# A minibinder for a Halogeometricum acetyltransferase

Target, a GNAT-family acetyltransferase: MTPSVTVRPVASFAEFRAGSRVVRLAWRAAFDHIISEAALPPTELDEDRASELKAAYETASAANESHIVAVADEESADTGGAVTGGESIVGYARGVWDPVRTESFAADDDAELRALYVRPDHWGEGIGSALLSSLESNAPAGVDRLALQTFADNEDGCAFYRTRGFEVVGENTYEVGDESYPTVVFAKPLEAE

Starting binder, 63 residues: SLEEMVREEIEYLKEEYPELRELTPGQERRLFLRVLKFYRRGNPEKAREVVEAILVELAIEYF

Here is the predicted structure of the unmutated complex.
Amino acid sequence: MTPSVTVRPVASFAEFRAGSRVVRLAWRAAFDHIISEAALPPTELDEDRASELKAAYETASAANESHIVAVADEESADTGGAVTGGESIVGYARGVWDPVRTESFAADDDAELRALYVRPDHWGEGIGSALLSSLESNAPAGVDRLALQTFADNEDGCAFYRTRGFEVVGENTYEVGDESYPTVVFAKPLEAE
Amino acid sequence: SLEEMVREEIEYLKEEYPELRELTPGQERRLFLRVLKFYRRGNPEKAREVVEAILVELAIEYF
């Protein structure tokens, strides 16, 4: 049976932290053949990093951004049905709507898809598409184009975005630790209204 | 040049935001380019806001 998920805004730091863990797991699974082991994120955060993440959550909650999670239903969760408290967070996405917060590869009026990640053991279930569609629906009026970058060697990610109406509009680099990796910049027009 | 003006503004802001002295070279380039984008748009007053935003972003990592 295909598990169902609910896509909704992050409602607590616990959910934000679970989303951060999804991102780290997805990076390790998706990019372990692209970037060096030293540049891959740790699966677990120490207390100092967790405190910094909490402060970032409090600031991000006030910002003109969308932070959404995909929550697996009780029967579909691989956590043994423990869905209360946000333990079944299986996806995370972040949209940046404020030009002050977008990266330099984004055009002046672009919004940015800053994050779109699904827990690796839930890939192939349509969760990434559900997150992307929800994020696009959250875009404020007047946002005409959504831009992102991804590693140039991320073939699966590039294919995912092309299939969903993104086109390559440029190239950039992304710094991970002391290392720099080539990226491609994708953009997609958003429907008016 | 706008690039020199941006570098001077960032150096000035290090007095108010000492955390900027701890940025890696890559993080400094990221900040420089984001501030430069606003200078090119004629909005140099946005530099402080960009600094505040990037300092929050450093804790989120890997996005």

The target offered an acidic loop bearing E103, D108 and D109, beside the nonpolar P99 and V100 and the basic R94, R101 and R114. Binder helix 3 lay along this loop, helix 4 reached target A56 and T59, and the binder's tail met target V23, W27 and P41.

All structures and binding outcomes here were computed, not measured. Each step modified the best design so far, the incumbent, and was compared with it.

## 1. R34E

In the R34E variant, predicted recognition of the target was far poorer. Binder R34, in helix 3, had formed a salt bridge with target E103 and a hydrogen bond to the target V100 backbone. The variant could not be placed reliably, plausibly because glutamate turned attraction to the acidic loop into repulsion. The starting design remained the incumbent.

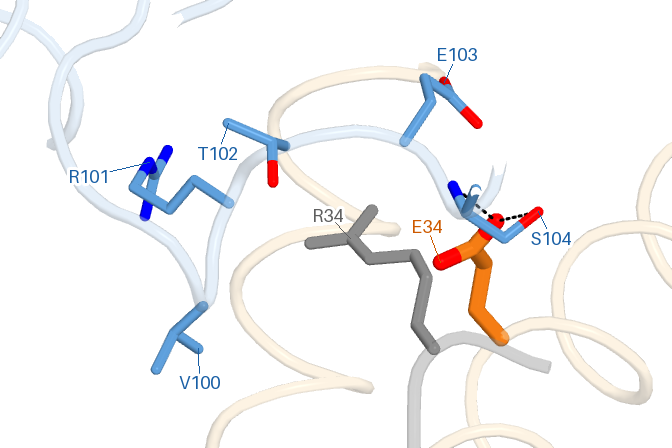
R34E beside target V100, R101 and E103, with the old side chain gray, the new one orange and target residues blue. Each close-up shows one of several predicted models, with close polar atoms joined by dashes; the text goes by what most predictions agree on, which may be fewer bonds.

## 2. R41N

What R41N did to modelled binding was essentially nothing. In helix 3, the arginine's salt bridge to target D108 became a hydrogen bond from asparagine, and binder E57 gained a salt bridge to target R101. A neutral polar contact apparently sufficed here, but the substitution was not kept.

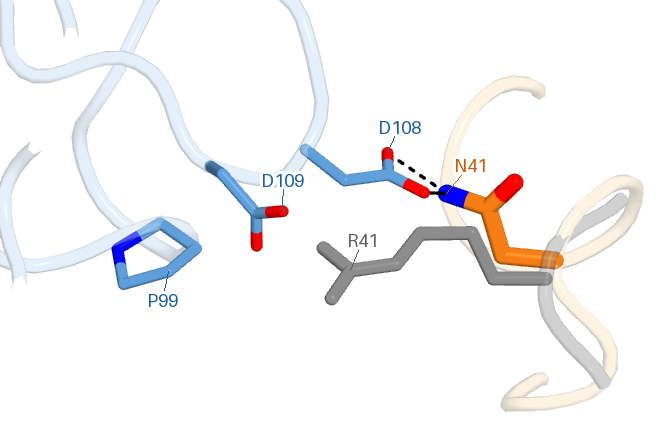
R41N with target P99, D108 and D109.

## 3. Y62P

Consider Y62P, which improved predicted binding. In the binder's tail, proline rested against target W27 and P41 as tyrosine had, although a backbone hydrogen bond to W27 disappeared. Binder I60 also gained contact with target L53. Proline restricts backbone rotation and may have held the tail in a suitable shape. This variant became the incumbent.

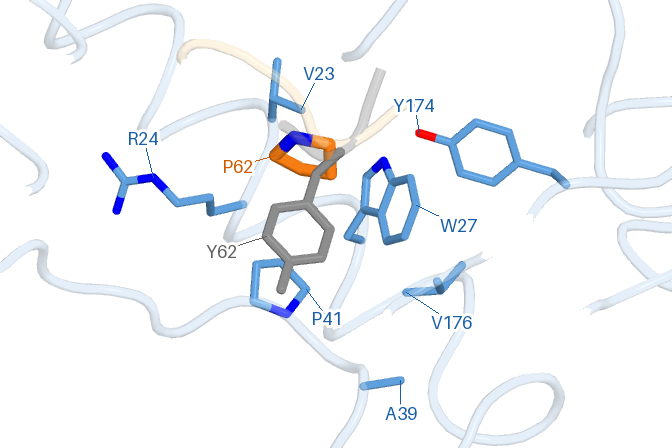
Y62P among target V23, W27, P41 and Y174.

## 4. V56E/I60M

According to the prediction, the V56E/I60M variant bound worse than the incumbent. In helix 4, binder E56 formed a salt bridge with target R101 but lost valine's contact with target A56. Binder M60 reached target R94 in place of L53. Lost nonpolar packing may have outweighed the new charge pair, though neither substitution was isolated. Both were dropped.

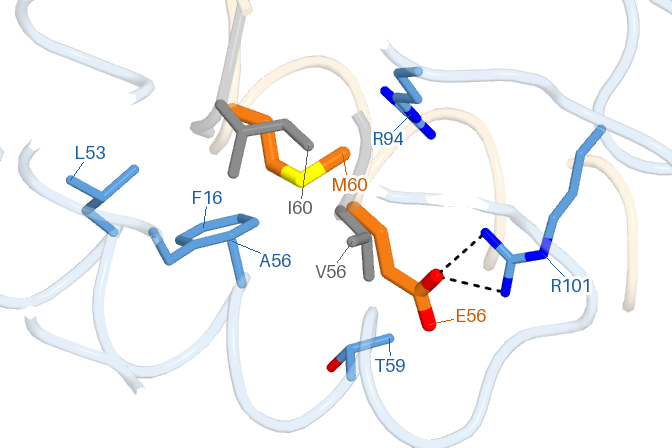
V56E/I60M with target L53, A56, T59, R94 and R101.

## 5. V50W/E57Y

Following V50W/E57Y, predicted binding was sharply reduced, and no dependable arrangement of the complex emerged. In helix 4, binder V50 had only grazed target V100, while binder E57 had paired with target R114. Added bulk, lost charge or both could have been responsible. The incumbent stood.

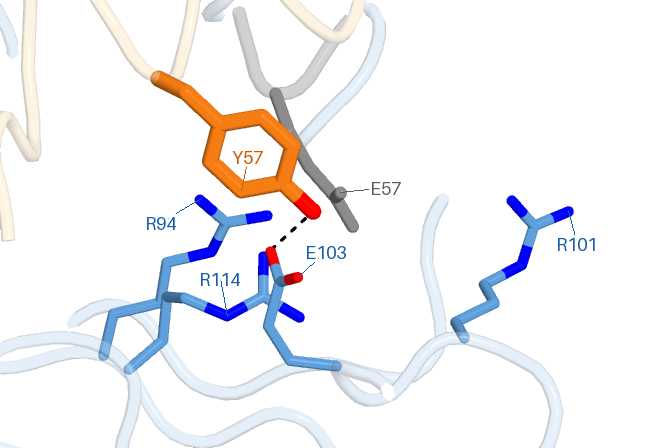
E57Y with target R94, R101, E103 and R114.

## 6. R41I/E61I

In the R41I/E61I variant, modelled recognition was much poorer. Binder I41 still touched target D108 but could not form arginine's salt bridge. In the tail, binder E61 had lain near the like-charged target E103, and I61 found no consistent partner. Unlike the asparagine of step 2, isoleucine offered D108 no side-chain hydrogen bond, which may have mattered, but the paired substitutions left the cause open. Neither was retained.

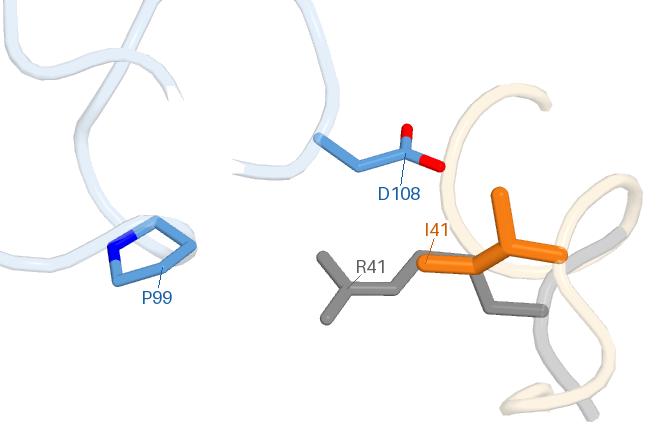
R41I beside target P99 and D108.

## 7. L33I

The computed effect of L33I was to reduce binding. Either side chain merely brushed target S104, yet binder K37, a turn along helix 3, lost its hydrogen bonds to target T102 and the E103 backbone. The β-branched isoleucine may have shifted the helix and so disturbed a neighbor. Leucine stayed.

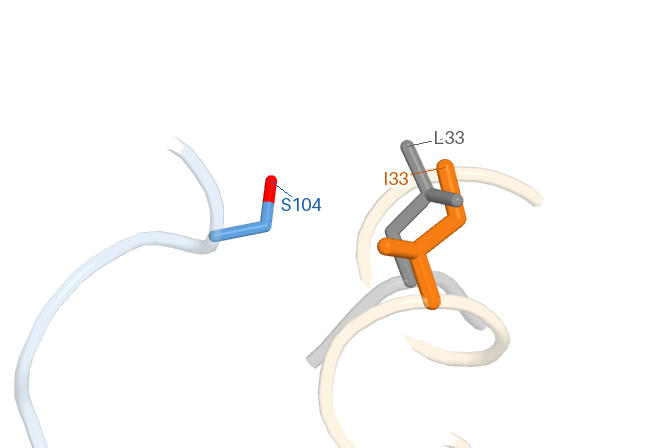
L33I beside target S104.

## 8. E57W

Consider E57W, which worsened predicted binding. Tryptophan lay against target F16, A56, A60, H67 and R94, but gave up glutamate's salt bridge to target R114. Broader packing apparently could not replace a negative charge beside the target's arginines, and the incumbent was unchanged.

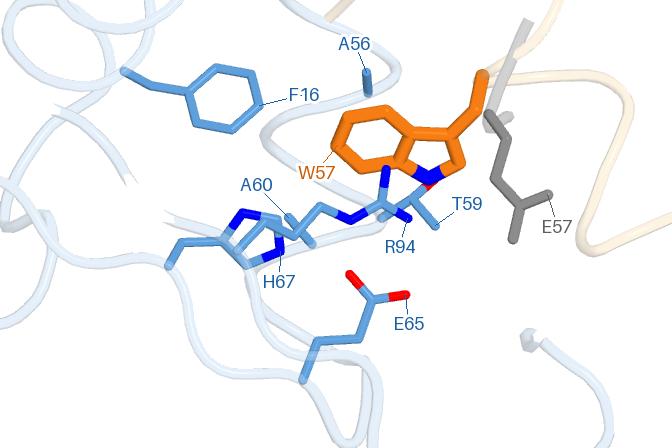
E57W among target F16, A56, A60, H67 and R94.

## 9. E49K/E57V

Following E49K/E57V, expected binding was greatly reduced. Binder E49, in helix 4, had touched target V100 near the acidic D98, and binder E57 had paired with target R114. The variant had no trustworthy binding geometry. Making this helix more positive may have set it against the target's basic patch, although the two effects could not be separated. The pair was discarded.

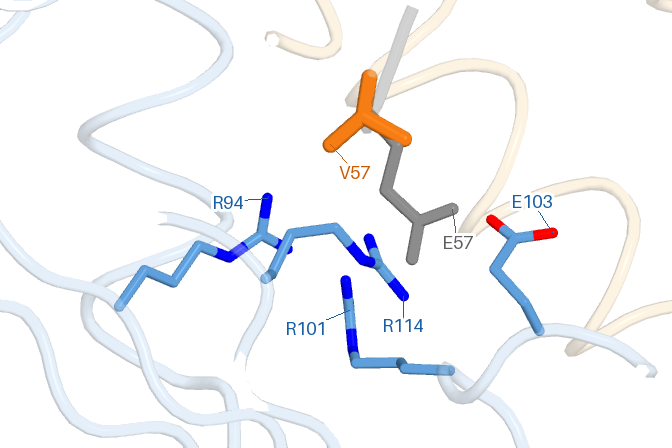
E57V laid onto the earlier design's pose, with target R94, R101, E103 and R114.

## 10. K37Y

According to the prediction, the K37Y variant bound less well than the incumbent. From helix 3, lysine had donated hydrogen bonds to target T102 and the backbone of E103 and A106. Tyrosine bonded to target D108 instead, and binder R34 rearranged its contacts. A hydroxyl on a rigid ring probably could not engage the loop as a flexible amine did. Lysine was retained.

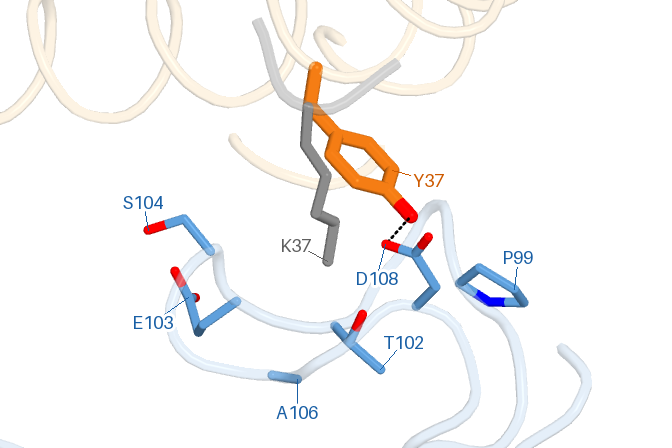
K37Y with target T102, E103, A106 and D108.

## 11. R30N

In the R30N variant, predicted recognition was far poorer. The salt bridge from this helix 3 position to target E103 became a hydrogen bond, and binder K37 lost its hold on the backbone of target E103 and A106. New contacts with target S104 and P99 did not compensate, suggesting that arginine's charge and reach helped seat the helix. The incumbent stood.

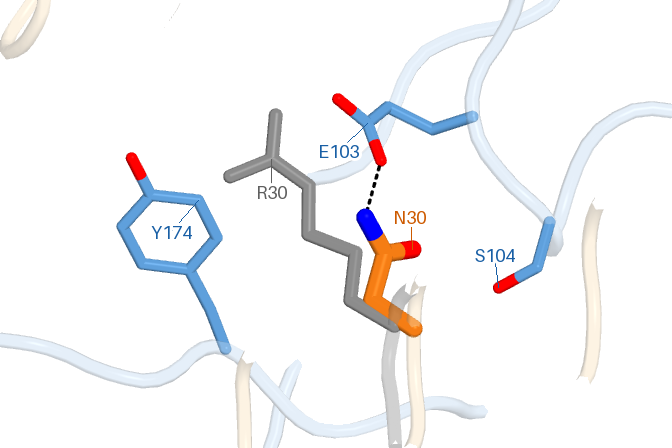
R30N with target E103, S104 and Y174.

## 12. E57D

What E57D did to modelled binding was improve it. Aspartate kept the salt bridge to target R114 and added one to target R94 that the incumbent lacked, despite lying near target E65 and E103. Binder F63 also gained contact with target V176. The shorter side chain seemed to place its charge better between the arginines. E57D joined Y62P in the incumbent.

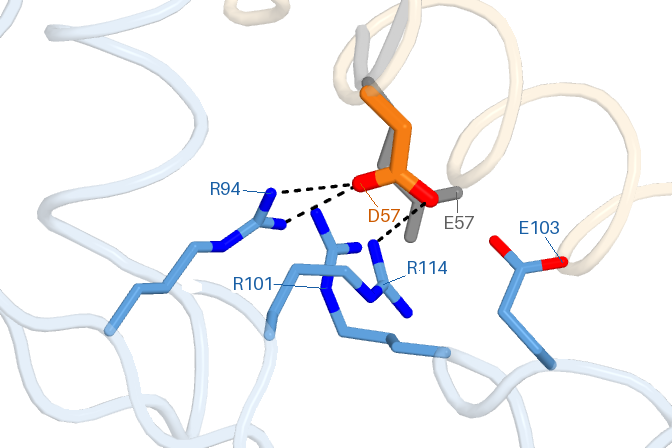
E57D with target R94, R101, E103 and R114.

## 13. F38N/E61D

Consider F38N/E61D, which strengthened predicted binding. In helix 3, phenylalanine had covered target P99 and V100, whereas asparagine touched V100 and hydrogen-bonded to its backbone. Binder D61 kept a backbone hydrogen bond to target R49, lost a hydrogen bond to target Y174 and no longer approached target E103. The new polar contact, reduced repulsion or both may have helped. Both substitutions were carried forward.

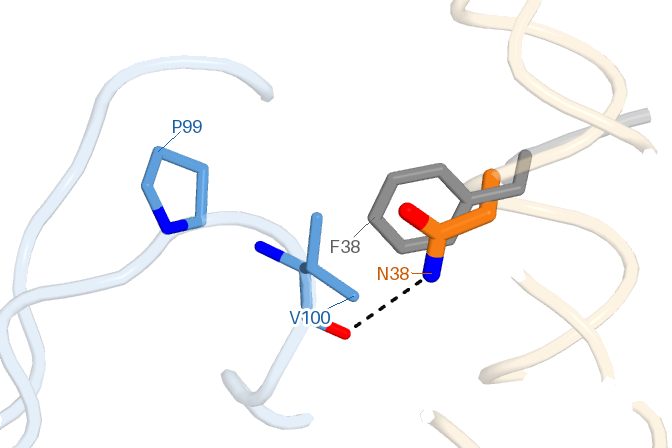
F38N beside target P99 and V100.

## 14. K37Q/I60M

Following K37Q/I60M, computed binding was reduced. Binder Q37 bonded to the backbone of target S104 and A106 but lost lysine's links to target T102 and E103. Binder M60 kept isoleucine's contacts with target F16 and A56 and added H67 and R94. The disturbed loop bonds recalled step 10, but I60M had also featured in step 4, so either substitution might have been costly. Neither was kept.

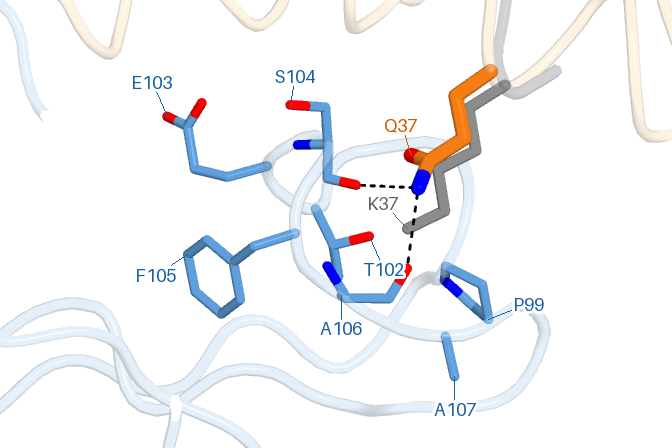
K37Q with target T102, E103, S104 and A106.

## 15. R30K

According to the prediction, the R30K variant bound worse than the incumbent. Lysine preserved both the packing and the salt bridge with target E103, so the contacts did not explain the decline. Together with step 11, this suggested a preference for arginine's reach or guanidinium group beyond charge alone. Arginine stayed.

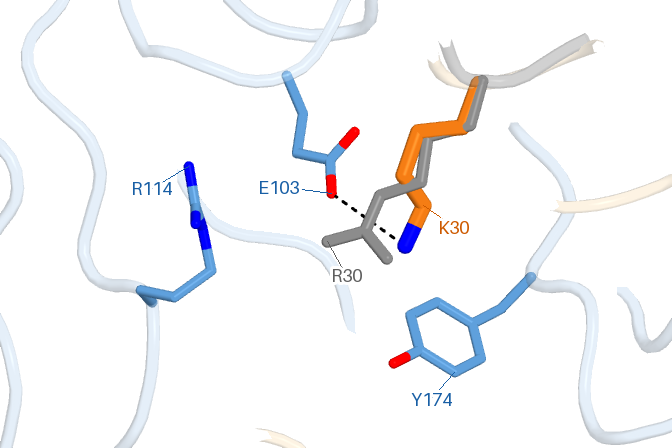
R30K with target E103, R114 and Y174.

## 16. N38V/D57W

In the N38V/D57W variant, modelled recognition was much poorer. Binder V38 still touched target V100 but lacked the hydrogen bond to its backbone. Binder W57 exchanged salt bridges with target R94 and R114 for packing against target F16, A60, H67 and R94. Step 8 made the missing acid a likely contributor, though valine's share was unknown. The pair was rejected.

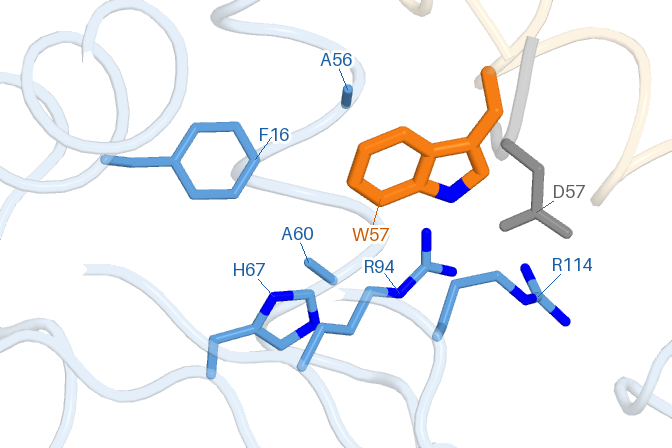
D57W among target F16, A60, H67, R94 and R114.

## The final design and what the target favored

The best design was that of step 13. It carried F38N/E57D/E61D/Y62P and was predicted to bind far better than the start, with a confidently modelled interface.

Final binder: SLEEMVREEIEYLKEEYPELRELTPGQERRLFLRVLKNYRRGNPEKAREVVEAILVDLAIDPF

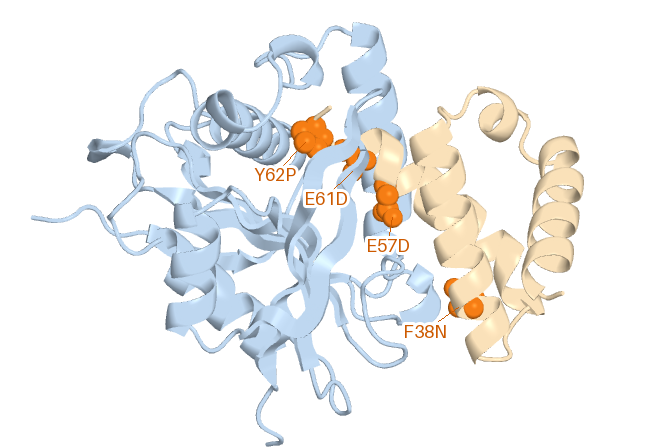
The final complex, with the target pale blue, the binder pale orange and side chains that differ from the start as orange spheres.

The predictions favored a basic helix 3 against the target's acidic loop: arginines at binder positions 30 and 34 for target E103, and lysine at 37 for the loop backbone. Binder position 41 accepted arginine or asparagine, and leucine was preferred to isoleucine at 33. On helix 4, they favored an acid at 57, preferably aspartate, facing target R94 and R114. Binder V56 and I60 supplied nonpolar packing, as did P62 and F63 around target W27. Binder N38 and D61 were favored as a pair.

The predictions argued against reversing or removing the charges at binder positions 30, 34 and 37, and against trading the acid at 57 for hydrophobic bulk, even when the larger side chain touched more of the target.